Target, an actinomycete transcriptional regulator: MSENRTVTQAETTPLRRQPVQQRSAKRVERMLDASAELLDEVGYEGLTTTLIAKRAGVAVGSLYQFFPDKRAVVQALTQRNLERFVTAVNERLETLDASNWWDIVDSLLDIYLVMHREAPGFSKVHFGDVVDPQLLDERRTNNRVIVDALAELISAQVRLSKEEIVLPISIAVEAADGLLDHAFRLDPHGDPTVIDEAKTMIKCYLAERFGE

Starting binder, a 67-residue miniprotein: MSKELIREIAEILAEAELAQYNGDFKKQRELFEEYQELVEEYGVSEGTEDAIIALAIALFPFEKDNQ

This is the structural model for those sequences.
């Protein structure tokens, strides 16, 4: 498989706060926004880079300079979803009077639910769950970021090290993903009974693992 | 630029769309490279490319029978 470009521009300007780089960043944002909207309309299977370029108002060649195929676009979109999630979590934690580890976990779950309800395309791709088996190992990195962040935050509130709690937290993250996905299949806004049950399961499991 | 050439270029892009839909990213990449060579060779303007894109989408309906 020869993927080499026949004609390439060797001199690329690094992304910086220059006017040209700001226009490129805005163009990338338009392409990600277009992809998010299209995911809700046509699903991952129907998503194509030409359709993205049309929706975003960019030249097809311009899109391909950033993203060789739809897998790369979705990977960038899931990274953006993660960054937005982390930002929202940090903002919540600034005002959260957390007295225990559950307050932290519950807050993250609530932010995840908001993204499910309000972020275009989120229900189709989440934070980088594999939507194409041809994607490489990078797809697993976003879940590790969430797990590591939770382990760091929670280790300060339990008598266990980060290394001791990372596995239970990883299991809880996987369980939450599956259970909340189920809740949204039952109701576009998330079945509240399933959400309550999911929170109960996660709380009980982690309480047991944290020795509470 | 002739209408026949516009359609020829649009057909190449539509075939890339189909390859992408089928998960054949190697074929998609090869077809896109062919597309870009033609766009560069004929100096396709943004306005002409918009027409090519619209035609390519019409030639490959992105909306599927959802059964």
């Amino acid at each position: 498989m020869s993927e080499n470009r026949t004609v390439t521009q060797a001199e690329t300007t690094p992304l910086r706060r220059q006017p040209v780089q700001q226009r490129s960043a805005k163009r990338v944002e338009r392409m990600l926004d277009a992809s998010a909207e299209l995911l809700d309309e046509v699903g991952y299977e129907g998503l194509t880079t030409t359709l993205i370029a049309k929706r975003a108002g960019v030249a097809v060649g311009s899109l391909y300079q950033f993203f060789p195929d739809k897998r790369a676009v979705v990977q960038a979109l899931t990274q953006r979803n993660l960054e937005r999630f982390v930002t929202a979590v940090n903002e919540r934690l600034e005002t959260l009077d957390a007295s225990n580890w559950w307050d932290i976990v519950d807050s993250l779950l609530d932010i995840y639910l908001v993204m499910h309800r309000e972020a275009p395309g989120f229900s189709k791709v989440h934070f980088g769950d594999v939507v194409d088996p041809q994607l490489l190992d990078e797809r697993r990195t976003n879940n590790r970021v969430i797990v590591d962040a939770l382990a760091e935050l929670i280790s300060a509130q339990v008598r266990l090290s980060k290394e001791e709690i990372v596995l239970p937290i990883s299991i809880a993250v996987e369980a939450a993903d599956g259970l909340l996905d189920h809740a949204f299949r039952l109701d576009p806004h998330g079945d509240p009974t399933v959400i309550d049950e999911a929170k109960t399961m996660i709380k009980c499991y982690l309480a047991e693992r944290f020795g509470e | 630029m002739s209408k026949e050439l516009i359609r020829e270029i649009a057909e190449i892009l539509a075939e890339a769309e189909l390859a992408q839909y089928n998960g054949d990213f190697k074929k998609q990449r090869e077809l896109f490279e062919e597309y870009q060579e033609l766009v560069e060779e004929y100096g396709v303007s943004e306005g002409t490319e918009d027409a090519i894109i619209a035609l390519a989408i019409a030639l490959f309906p992105f909306e599927k029978d959802n059964q």

The site was a largely helical surface of the target. Binder helix 1 lay against the target's threonine cluster, T48, T49 and T50, and reached E45, G46 and K70. Helix 2 covered the target's V60, Y64 and the stretch from P68 to R71, while helix 3 met its L51, K54, A59 and V60.

Every structure and effect described here was computed, and none comes from a binding measurement. Each mutant was built on, and compared with, the best design so far, called the reference.

## Mutant 1

With E17L + F25P + Q28R, predicted affinity was far lower, and no reliable binding pose emerged. In the starting binder, E17 had hydrogen-bonded to target T48 and T50, F25 had rested against target D69, K70 and R71, and Q28 had hydrogen-bonded to target Y64. Leucine has no polar side-chain group, proline can disrupt a helix, and arginine is longer than glutamine and charged. Any of these could have contributed.

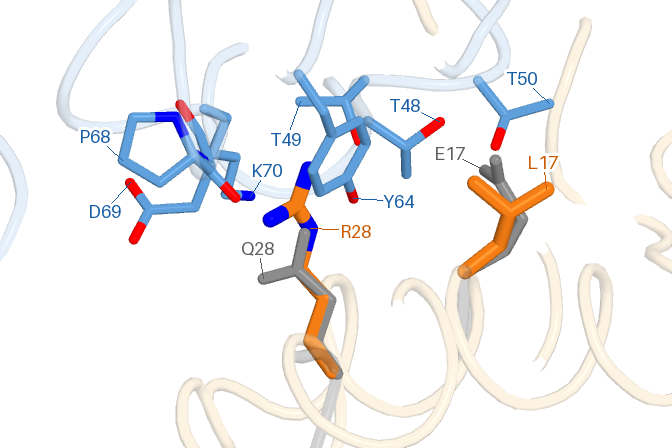
E17L and Q28R overlaid on the reference pose near target T48, T50, Y64 and D69, with old side chains gray, new ones orange and target residues blue. Only one of the repeated predictions is pictured each time, with dashes for its possible hydrogen bonds; the discussion ignores those that don't recur across predictions.

## Mutant 2

The modelled interface deteriorated severely with Q20N + Q28Y + F32H, leaving no dependable pose. Binder Q20 had hydrogen-bonded to target T49 and the backbone of K70, a span the shorter asparagine might not cover. The other replacements altered the binder's contacts around target Y64, putting a bulky ring at 28 and a more polar one at 32. Their separate effects could not be resolved.

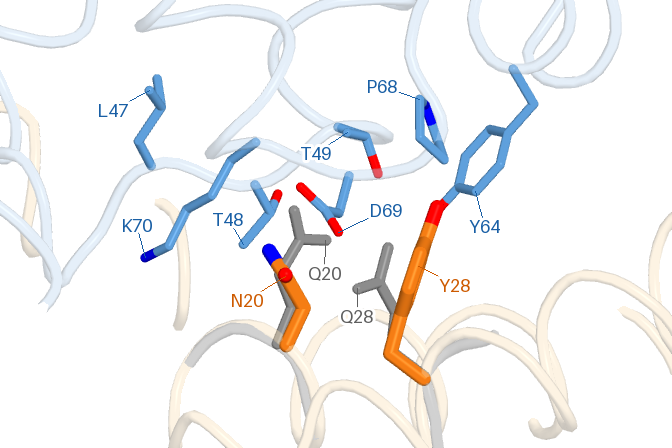
Q20N and Q28Y overlaid on the reference pose, with target T49, Y64, D69 and K70.

## Mutant 3

Q20D + Y21I + I53L also gave much lower predicted affinity, and the binder could not be placed with confidence. Aspartate at binder position 20 was shorter than glutamine and lacked its hydrogen-bond donor. Isoleucine removed the ring that Y21 had laid against target E45 and G46, while leucine reshaped a side chain touching target K54 and V60. The starting design remained the reference.

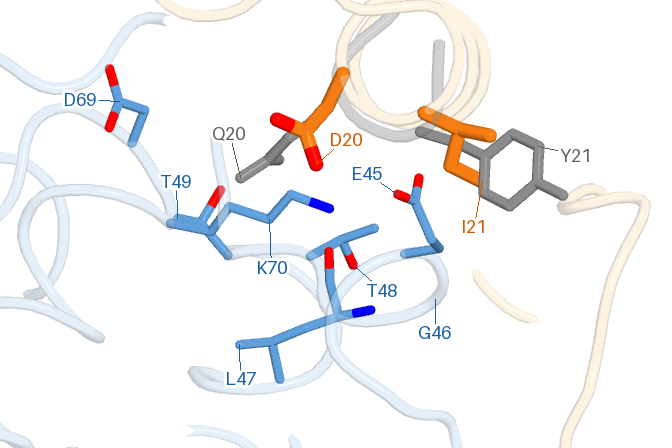
Q20D and Y21I overlaid on the reference pose, with target E45, G46, T49 and K70.

## Mutant 4

Predicted affinity was higher with I53V, which became the new reference. In binder helix 3, isoleucine had contacted target K54 and V60; valine, one carbon smaller, kept only K54. A salt bridge between binder R29 and target D69 disappeared as well. These lost contacts did not explain the gain.

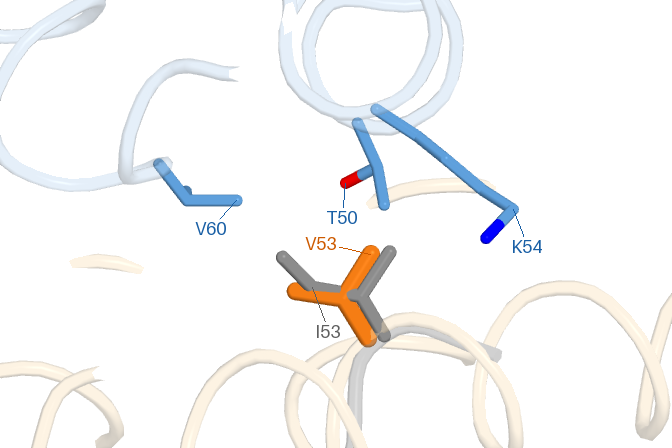
I53V beside target T50, K54 and V60.

## Mutant 5

F32Y left predicted affinity essentially unchanged and was not kept. In binder helix 2, tyrosine lay against target V60 and Y64 just as phenylalanine had, and its hydroxyl found no hydrogen-bond partner on the target. Binder R29 came close to the like-charged target R71, with no evident net cost.

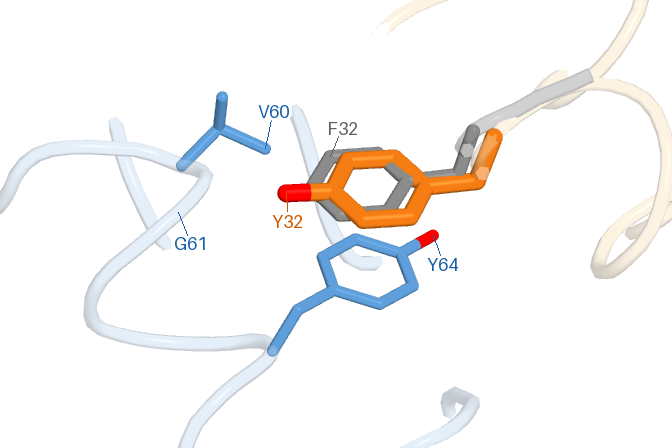
F32Y beside target V60, G61 and Y64.

## Mutant 6

The modelled interface neither improved nor deteriorated appreciably with F62L. Near the end of binder helix 3, phenylalanine had only grazed target G46, and leucine made similarly faint contact with target V42, G46 and L51. This peripheral position apparently had little need of a ring. The reference kept F62.

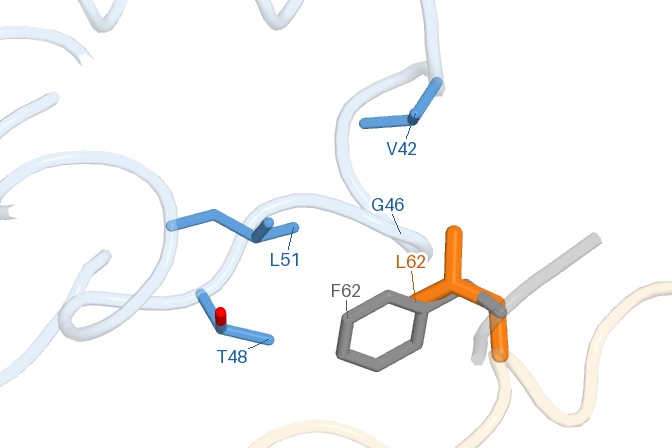
F62L near target V42, G46, T48 and L51.

## Mutant 7

For Q20D + F32W + E49Y, predicted affinity was drastically lower, with no credible pose. The binder again lost the glutamine linking target T49 and K70. It also gained large rings at 32, facing target V60 and Y64, and at 49, where glutamate had merely brushed target A59, V60 and G61. Lost hydrogen bonds and crowding were both plausible causes.

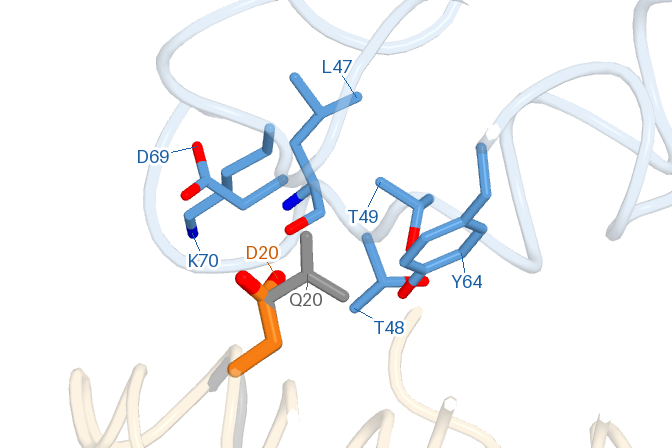
Q20D overlaid on the reference pose, with target T48, T49, D69 and K70.

## Mutant 8

Q36L + I57Y + F62L lowered predicted affinity and was set aside. Binder I57 had fitted against target T50, L51 and K54, whereas tyrosine retained only L51. Binder L36 picked up contact with target Y64, but binder Q28 lost its hydrogen bond to that residue and bonded to the backbone of target P68 instead. The return of the salt bridge from binder R29 to target D69 did not compensate. Since F62L alone had been neutral, the replacements at 36 and 57 were the likelier causes.

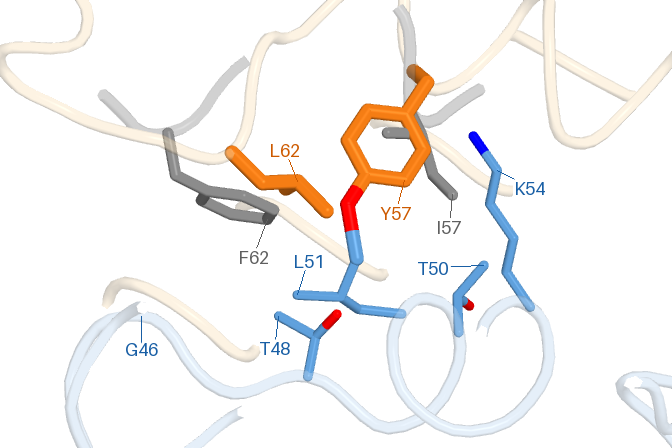
I57Y and F62L with target G46, T48, T50, L51 and K54.

## Mutant 9

With V53L, predicted affinity stayed about level. Where the binder's valine had contacted target K54, leucine also reached target T50, A53 and V60. Binder D50 gained a salt bridge to target K54, and binder E49 settled against target A59. Wider contact thus brought no advantage, and the reference retained valine.

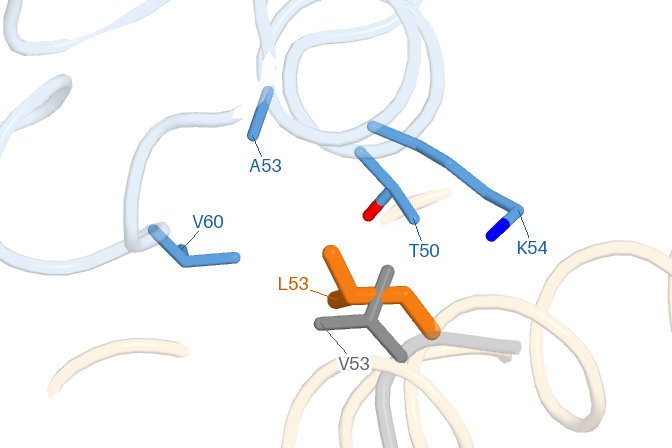
V53L among target T50, A53, K54 and V60.

## Mutant 10

The single replacement L13E made the modelled interface deteriorate sharply, and no trustworthy pose remained. In binder helix 1, L13 had packed against target T50, near the hydrophobic V60. Glutamate probably brought a charge into a spot where shedding its water was costly. It also sat one helical turn from the binder's own acidic E17.

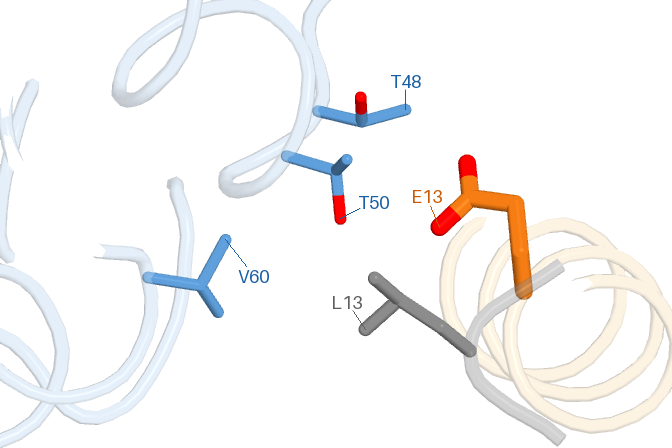
L13E overlaid on the reference pose, with target T48, T50 and V60.

## Mutant 11

Predicted affinity was lower for Q28A, so glutamine stayed. Binder Q28 had hydrogen-bonded to target Y64 and lain against D69, while alanine made no lasting contact with the target. Binder Q20 also lost its packing against target T48. The result suggested that position 28 contributed through a side chain long and polar enough to engage the tyrosine.

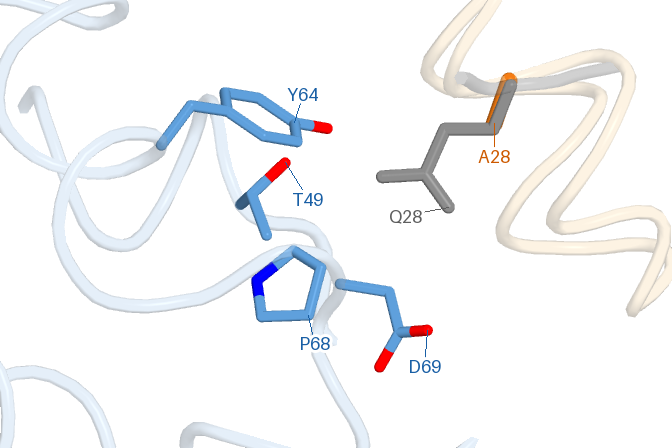
Q28A near target T49, Y64, P68 and D69.

## Mutant 12

E17D improved the modelled interface greatly, and this mutant became the reference. Like glutamate, the binder's aspartate hydrogen-bonded to target T50 and packed against T48, although it no longer packed against T50. Binder Q28 gained a hydrogen bond to the backbone of target P68. The shorter acid may have held its bond with less loss of flexibility, or let the helices seat better, but the contact changes were modest for so large an effect.

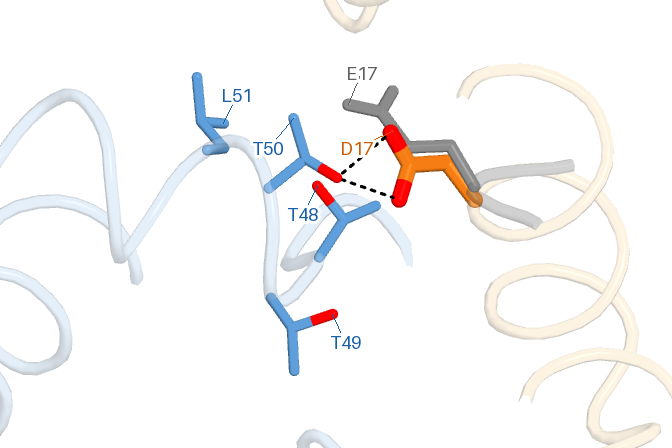
E17D beside target T48, T49, T50 and L51.

## Mutant 13

L13I gave lower predicted affinity and was not carried forward. The binder's leucine had sat firmly against target T50, whereas isoleucine only skimmed T50 and V60. The two are equally large, but isoleucine branches closer to the backbone. Together with L13E, this suggested that the position needed the right shape as well as nonpolar character.

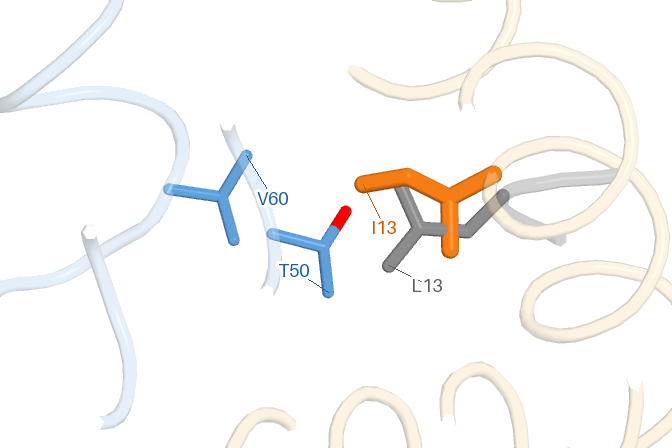
L13I beside target T50 and V60.

## Mutant 14

The modelled interface improved with Q28H + F32A + P61E, making this the reference. Binder H28 kept the hydrogen bond to target Y64 and the contact with D69, and added packing against Y64, but lost the bond to the P68 backbone. Binder A32 touched Y64 and no longer reached target V60. Binder E49 now lay against V60 and hydrogen-bonded to its backbone, and binder Q36 met Y64, perhaps because removing the phenyl ring made room.

Binder Q20 gave up its packing against target T48 and its bond to the T49 backbone. Neither proline nor glutamate at binder position 61 made persistent target contact, though the exchange could have affected helix 3 itself. No single replacement could be credited with the gain.

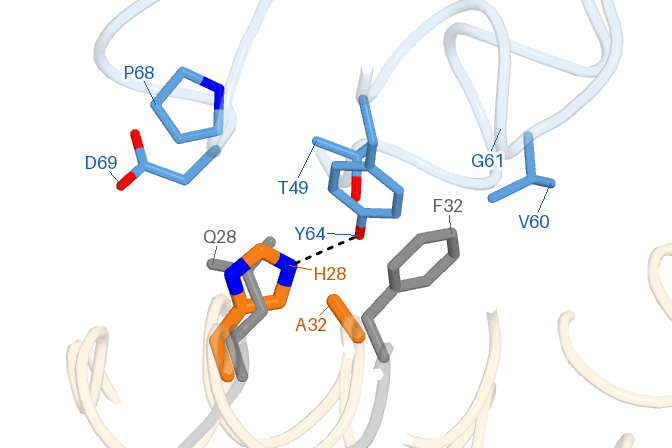
Q28H and F32A with target V60, G61, Y64, P68 and D69.

## Mutant 15

With D17L, predicted affinity was far lower and no convincing pose was found, so aspartate was retained. Binder D17 had hydrogen-bonded to target T50 and rested against T48. Leucine has a similar branched outline but cannot accept a hydrogen bond, which pointed to the carboxylate as the important feature. By the same reasoning, E17L might have sufficed to undo the first mutant.

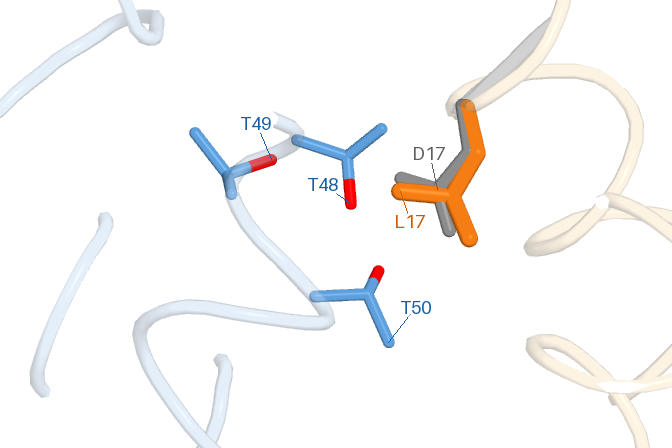
D17L overlaid on the reference pose, with target T48, T49 and T50.

## The resulting design

The best design was mutant 14, which carried E17D + Q28H + F32A + I53V + P61E. Its interface was modelled with confidence, and its predicted affinity was far higher than that of the starting binder.

Final binder: MSKELIREIAEILAEADLAQYNGDFKKHRELAEEYQELVEEYGVSEGTEDAIVALAIALFEFEKDNQ

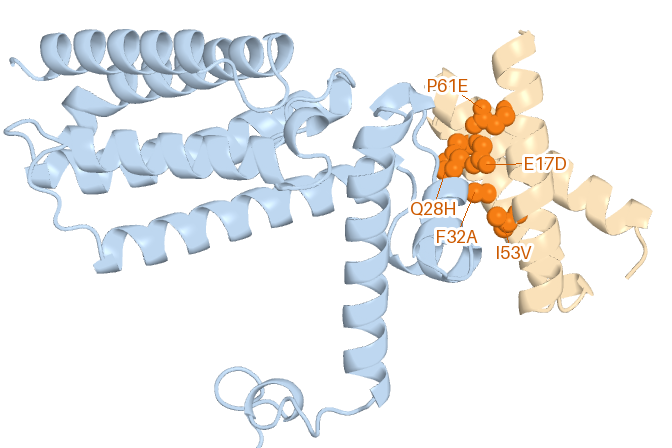
The whole final complex, with the target pale blue, the binder pale orange and side chains that differ from the start as orange spheres.

## What the target asked of a binder

At the target's threonine cluster, the predictions favored an acid at binder position 17, aspartate above glutamate, with leucine at 13 packed against target T50. Binder Q20 tied target T49 to K70, flanked by the binder's aromatic Y21 and F25. Every mutant altering those three fared badly, although none was changed alone.

At target Y64, the predictions favored a hydrogen-bonding side chain at binder position 28, either glutamine or, in combination with A32 and E61, histidine. A ring at 32 was dispensable in that setting, where binder Y35 and E49 covered target V60. Against target T50, L51 and K54, the preferred binder residues were aliphatic: valine or leucine at 53 and, less certainly, isoleucine at 57.

The clearest things to avoid were leucine at binder position 17, glutamate or isoleucine at 13, and alanine at 28. Extra contacts alone did not assure higher predicted affinity; the models appeared to reward well-placed hydrogen bonds beside closely fitting nonpolar groups.